Target sequence: MKLLFDHNLSPRLVERLVDLYPNSNHLYLMGLDQASDQVIWETAKLQDYLIVTKDSDFNELLILKGFPPKIIWIRLGNCTTKAIESLLRDNYEIILTFLQNNVMRIIALS

Starting binder: MKIRARKKGNLLEVDIEDGDKKYSFGFDAKVVMVAYDLPDFIVQFMPGKSSDTLDVIVIDKNGKVKYYDVKIEQ

The predicted pose of the binder on its target:
Amino acid sequence: MKLLFDHNLSPRLVERLVDLYPNSNHLYLMGLDQASDQVIWETAKLQDYLIVTKDSDFNELLILKGFPPKIIWIRLGNCTTKAIESLLRDNYEIILTFLQNNVMRIIALS
Amino acid sequence: MKIRARKKGNLLEVDIEDGDKKYSFGFDAKVVMVAYDLPDFIVQFMPGKSSDTLDVIVIDKNGKVKYYDVKIEQ
């Protein structure tokens, strides 16, 4: 299961979560930290990533009309990298079920 | 469109009837929002205003949005 962390999340999450989420990446580490949402979307689609973001804008459904990728939406507000790591660890089973469902596109976790 | 929701332990189950078409959904009740991309529409589920209700948003292929406030039955 491969996660792609957007630029609002720490790149350290890649190393901190390698045991559960191997081969994950971060936009900054890929040189895509200034990329448009369309480029990020196409990268995640082509490379089989689940996008992880803190963006709460519901207009994202309009951006996400293509299949895949899937979105994991973090609703922790102002939080530490450790809180995000713990959330992704504590919800591993839910995220695995989400990945395996062919019609689920977005889940929000807090 | 007819929408029914029930909670069974930590699982929230939702059935949608739209004319002759029927859809069934199941997801963990602690999820604060989930969205499904179906052939004819996108559907979103999120907690309602009270603990016994579910907010359902249906977005058709033309972008028209409908809101439903659904009681969670047992």
């Amino acid at each position: 299961m491969k996660l792609l962390f957007d630029h609002n999340l720490s790149p350290r999450l890649v190393e901190r979560l390698v045991d559960l989420y191997p081969n994950s990446n971060h936009l900054y580490l890929m040189g895509l930290d200034q990329a448009s949402d369309q480029v990020i979307w196409e990268t995640a689609k082509l490379q089989d990533y689940l996008i992880v973001t803190k963006d709460s804008d519901f207009n994202e459904l309009l951006i996400l009309k293509g299949f895949p990728p899937k979105i994991i939406w973090i609703r922790l507000g102002n939080c530490t990298t450790k809180a995000i790591e713990s959330l992704l660890r504590d919800n591993y089973e839910i995220i695995l079920t989400f990945l395996q469902n062919n019609v689920m596109r977005i889940i929000a976790l807090s | 469109m007819k929408i029914r929701a029930r909670k069974k332990g930590n699982l929230l189950e939702v059935d949608i009837e739209d004319g002759d078409k029927k859809y069934s959904f199941g997801f963990d009740a602690k999820v604060v929002m989930v969205a499904y991309d179906l052939p004819d529409f996108i559907v979103q589920f999120m907690p309602g205003k009270s603990s016994d209700t579910l907010d359902v948003i249906v977005i058709d292929k033309n972008g028209k949005v409908k809101y439903y406030d659904v009681k969670i039955e047992q």

The target is a bacterial DUF5615 domain-containing protein, and the binder is a 74-residue minibinder. Every structure and outcome here is a prediction, with no laboratory measurement behind it.

The site centres on a target strand. The binder's fourth strand, V32 to L38, runs alongside it and makes backbone hydrogen bonds to target V103, R105, I106 and A108. Just before that strand, binder D28, K30 and V31 meet a patch formed by target N91 and I94, on a helix, and nearby I107. All swaps are in the binder, and each mutant is compared with the baseline, the best design so far.

D37E leaves predicted binding about where it was. Glutamate keeps the aspartate's backbone hydrogen bond to target V103 and its salt bridge to R105, while trading close packing against R105 for a contact with G66. The longer acid seems to do much the same job, and the starting design remains the baseline.

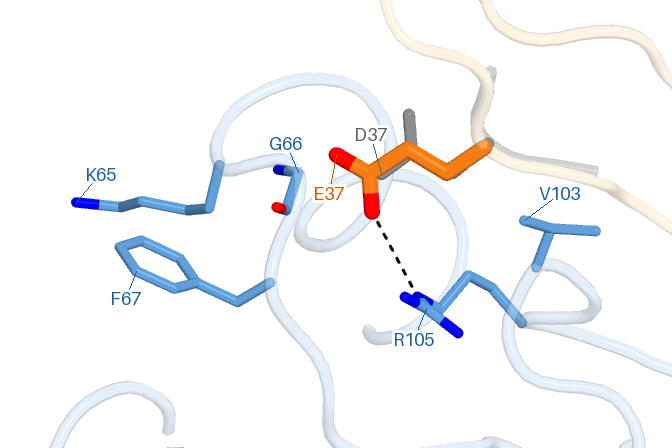
D37E beside target K65, G66, F67, V103 and R105, with the old side chain gray, the new one orange and target residues blue. Throughout, dashed lines are the polar contacts of just the one model drawn; the discussion ignores those that don't recur across predictions.

With L38W, the design is far less likely to bind, by the model. Leucine at this end of the strand rests against target V103, whereas the mutant cannot be placed reliably. Tryptophan may be too bulky for the spot.

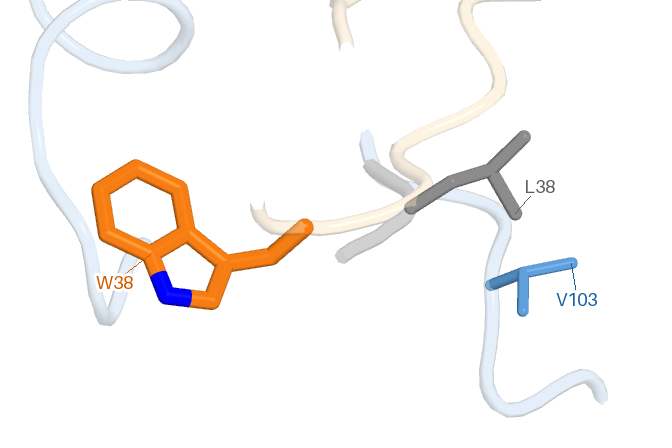
L38W next to target V103.

K30L is predicted to weaken binding sharply. The loop lysine hydrogen-bonds to target N91 and lies against I94. Leucine offers hydrocarbon but no polar tip, which may be why no clear binding arrangement emerges.

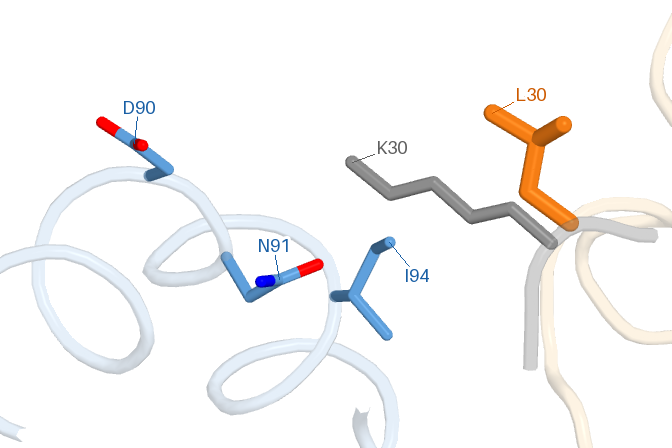
K30L with target D90, N91 and I94.

Pairing V31A with L38F makes binding much less likely in the model. The original residues touch target I107 and V103 respectively, and the mutant has no dependable placement. One hydrophobic side chain shrinks while the other grows, so this mutant alone cannot say which matters.

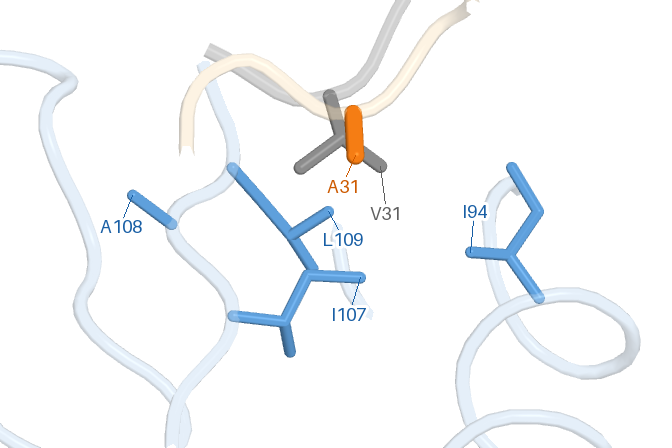
V31A among target I94, I107, A108 and L109.

D15N makes no real difference to predicted binding. This position on the binder's second strand has no lasting contact with the target as either residue, which fits the neutral result. The swap is not kept.

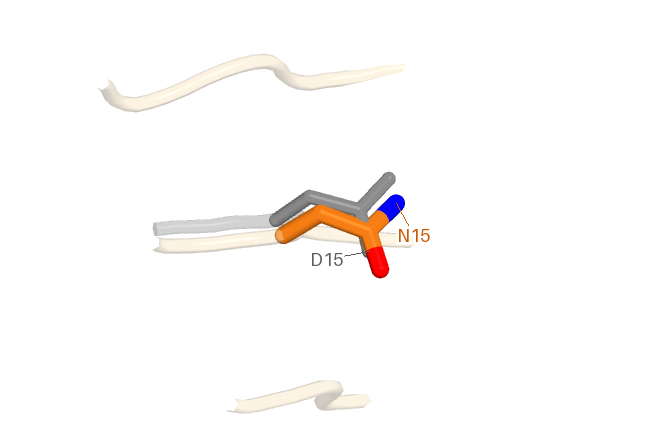
D15N, with no target residue close enough to draw.

The V34W mutant is predicted to bind far more weakly. V34 sits in the middle of the paired strand, against target M104. The model finds no convincing complex with tryptophan, perhaps because the large ring keeps the backbones from coming together.

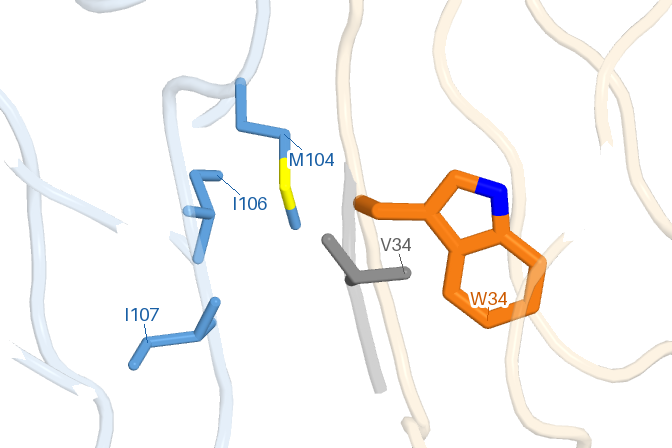
V34W near target M104, I106 and I107.

M33S together with D37E greatly weakens predicted binding. M33 lies against target W73 and I106 and shares a backbone hydrogen bond with A108, while the mutant's position is uncertain. Since D37E alone is neutral, suspicion falls on serine, a polar residue facing nonpolar neighbours.

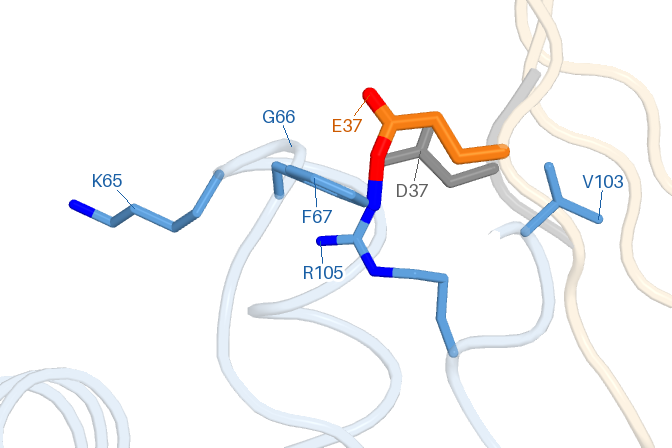
D37E with target K65, G66, F67, V103 and R105.

On its own, L38F is predicted to weaken binding. Phenylalanine still touches target V103. Elsewhere, binder D37 gains a hydrogen bond to the backbone of target F67, and binder V32 loses contact with target R75. These shifts do not clearly explain the decline, but it is milder than with V31A added, suggesting that trimming V31 has its own cost.

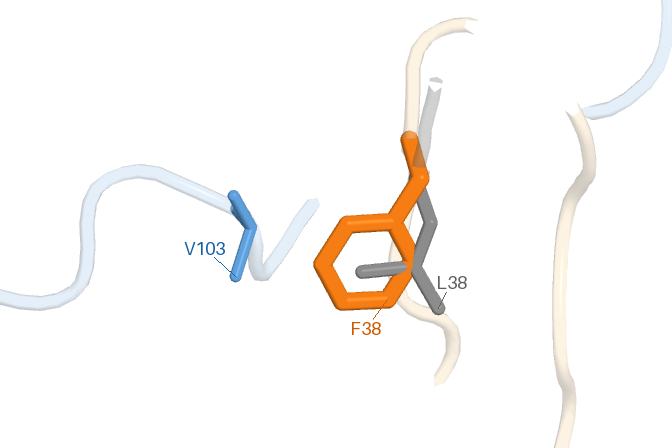
L38F beside target V103.

Combining V34A and L38E leaves the design less likely to bind, by the model. The old side chains meet target M104 and V103, and the new ones cannot be located with confidence. Less hydrophobic surface at 34 or a charge at 38 could be responsible.

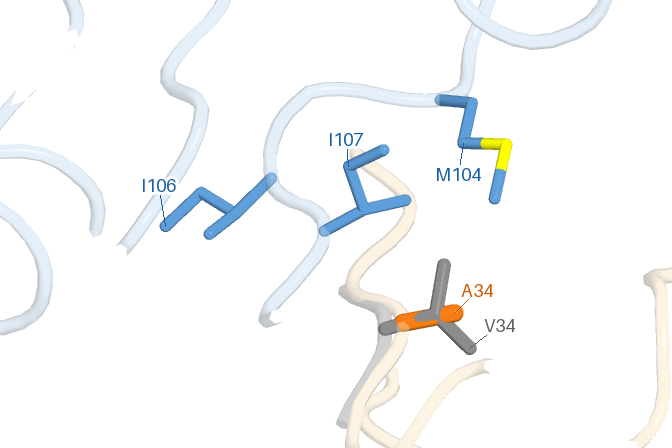
V34A alongside target M104, I106 and I107.

K30Q brings a large drop in predicted binding. Glutamine can form hydrogen bonds, yet no reliable complex shows it taking over lysine's contacts with target N91 and I94. Taken with K30L, this suggests that lysine's charge or reach matters.

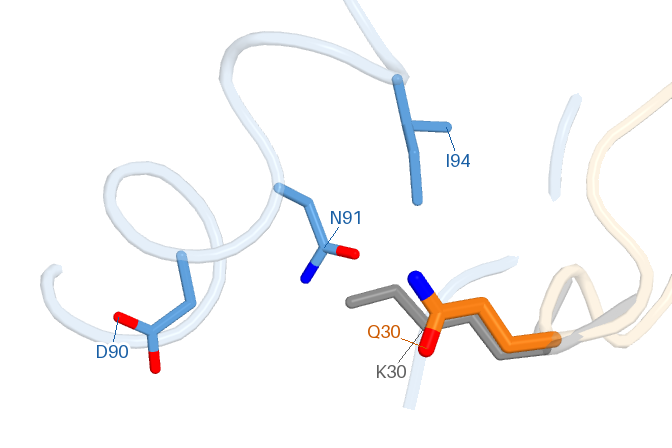
K30Q near target D90, N91 and I94.

The D37N mutant is predicted to bind more weakly. The binder docks differently, with asparagine touching target F67 and both the R105 salt bridge and the V103 backbone bond gone. Because glutamate is tolerated, charge plausibly helps hold a small polar residue in place here.

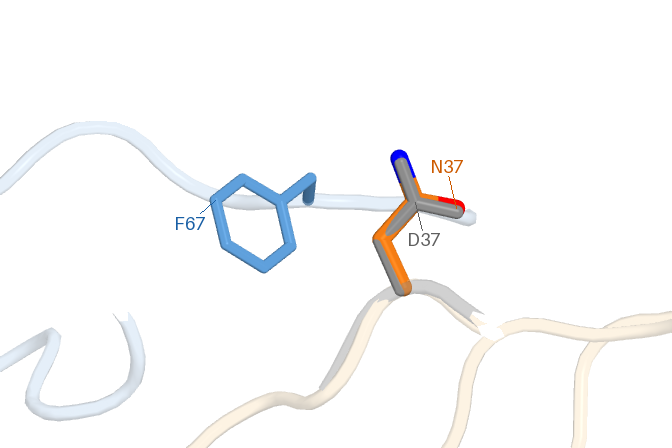
D37N and target F67, with the old binder laid onto the new pose.

For V31F plus L38S, the model rates binding far less likely. Where the baseline contacts target I107 and V103, the mutant gives no trustworthy geometry. An aromatic ring might crowd the loop, and serine offers little to a valine, but the effects cannot be separated.

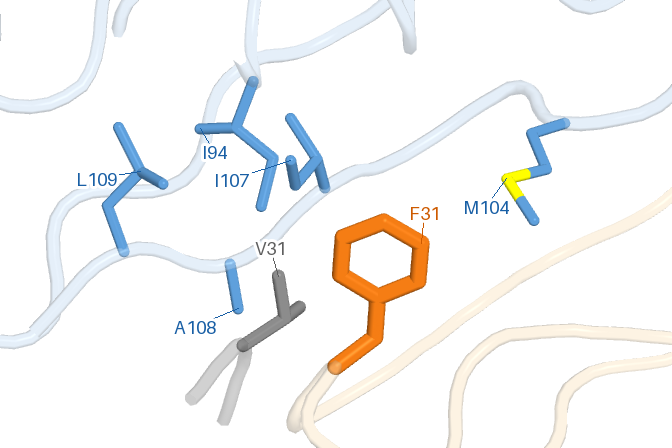
V31F among target I94, M104, I107, A108 and L109.

A35S with D37N is predicted to weaken binding severely. A35 forms backbone bonds with target R105 and I106 and sets its methyl group against I106; the mutant has no well-defined placement. The drop exceeds that of D37N alone, so a hydroxyl at this nonpolar contact probably adds to the cost of losing the charge.

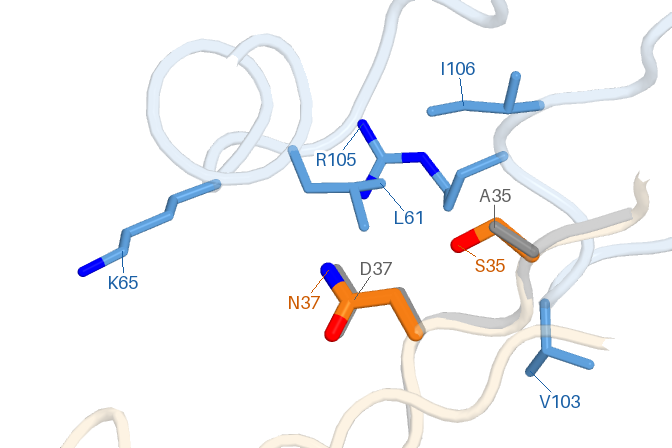
A35S and D37N laid onto the earlier design's pose, with target L61, K65, V103, R105 and I106.

L38E alone makes the design much less likely to bind in the model. An acid replaces the leucine against target V103, and the docking becomes uncertain. With tryptophan and phenylalanine also losing ground, this spot appears to prefer a medium aliphatic residue. The contacts do not explain why L38E costs less alongside V34A.

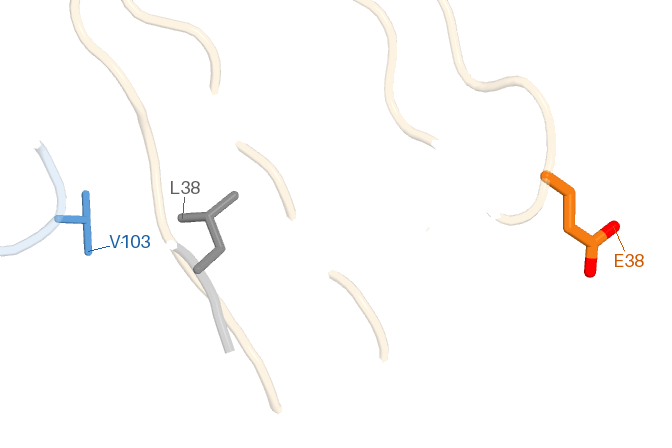
L38E laid onto the earlier design's pose, beside target V103.

V31I is predicted to strengthen binding. Isoleucine retains valine's contact with target I107 and also reaches I94. The extra carbon seems to fill space between the target's strand and helix while preserving the branched shape. This mutant becomes the baseline.

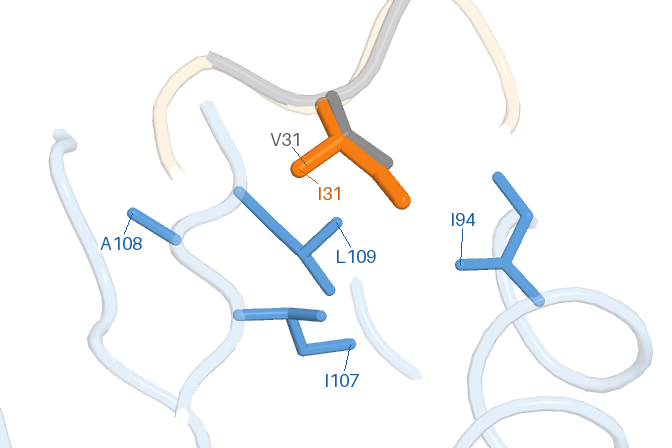
V31I with target I94, I107, A108 and L109.

Adding M33A and D37W gives a design predicted to bind more tightly. In the V31I baseline, D37 touches target R105 and makes a backbone bond to V103. Tryptophan keeps both and spreads across target L62, F67, P68 and I106, a largely hydrophobic surface suited to a broad ring. A33 retains the backbone bond to target A108, but touches F58 in place of W73 and I106.

Elsewhere, binder Q44 gains target F58, while binder A35 and I42 lose their packing with target I106 and I63 respectively. Burying the ring may outweigh giving up the acid and the methionine, though neither swap is tested alone. Both join the baseline.

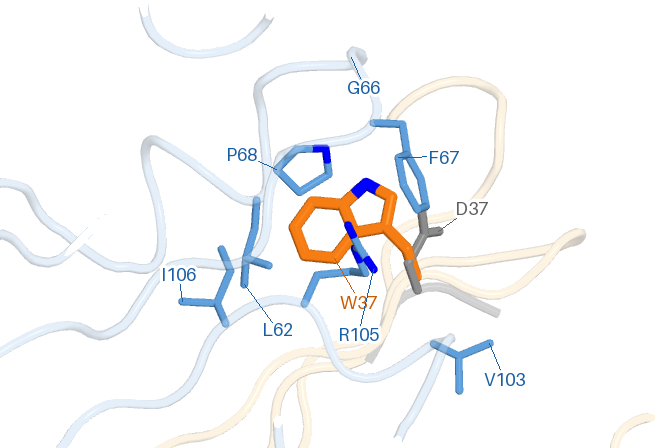
D37W among target L62, G66, F67, P68, V103, R105 and I106.

V34P combined with Y36E is predicted to bind far more weakly. In the baseline, V34 contacts target M104 and I107, and Y36 covers V103 and M104; the mutant yields no credible complex. Proline tends to disrupt strands and glutamate removes an aromatic surface, so either could be at fault. Neither is kept.

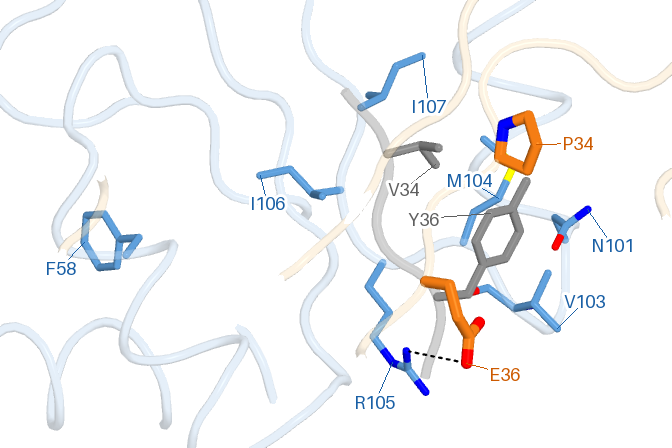
V34P and Y36E with target F58, N101, V103, M104, R105, I106 and I107.

With A35L, the design is more likely to bind, by the model. The backbone bonds to target R105 and I106 persist, and the side chain exchanges alanine's contact with F58 for L62 and I106. Binder Q44 also loses target F58. Leucine probably fills this hydrophobic space more fully, and the swap is kept.

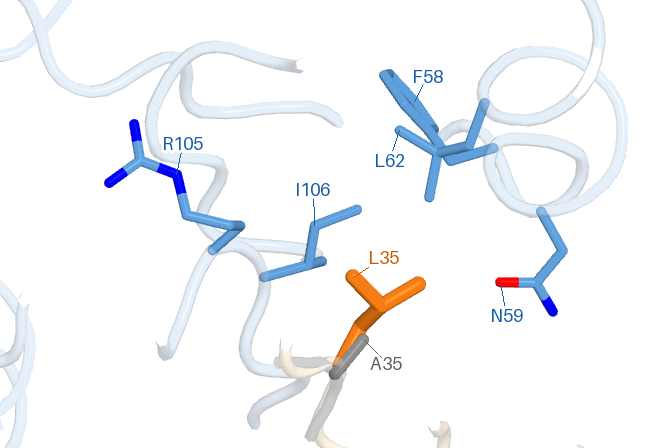
A35L near target F58, N59, L62, R105 and I106.

The best design overall carries V31I, M33A, A35L and D37W. It has a confidently modelled interface and is predicted to be far more likely to bind than the start.

Final binder: MKIRARKKGNLLEVDIEDGDKKYSFGFDAKIVAVLYWLPDFIVQFMPGKSSDTLDVIVIDKNGKVKYYDVKIEQ

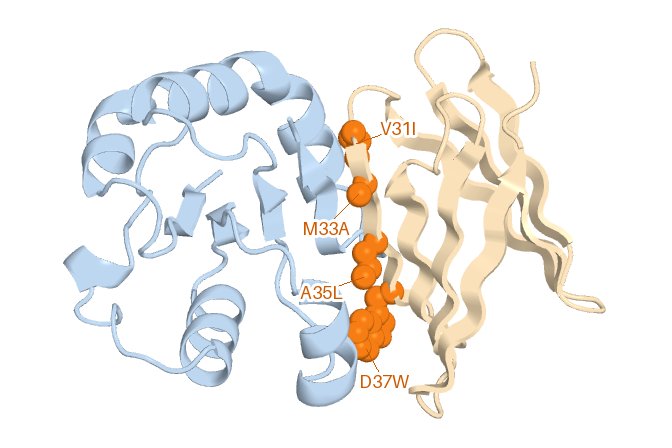
The final complex, with the target pale blue, the binder pale orange and the side chains that differ from the start as orange spheres.

For this target, the predictions favor a binder strand that pairs with the backbone between target V103 and A108, through binder positions 32, 33, 35 and 37, with hydrophobic side chains around it. Isoleucine at 31 spans target I94 and I107, and leucine at 35 spans target L62 and I106. Tryptophan at 37, favored in combination with alanine at 33, covers target L62, R105 and the G66 to P68 loop, so a salt bridge to R105 is not required.

The predictions also favor keeping binder V34, Y36 and L38 around target V103 and M104, and binder K30 against target I94, although its hydrogen bond to N91 is absent from the final model. They argue against tryptophan at 34, aromatic or acidic residues at 38, leucine or glutamine at 30, and asparagine at 37. On the weaker evidence of paired swaps, they also discourage alanine or phenylalanine at 31, serine at 33, 35 or 38, proline at 34 and glutamate at 36.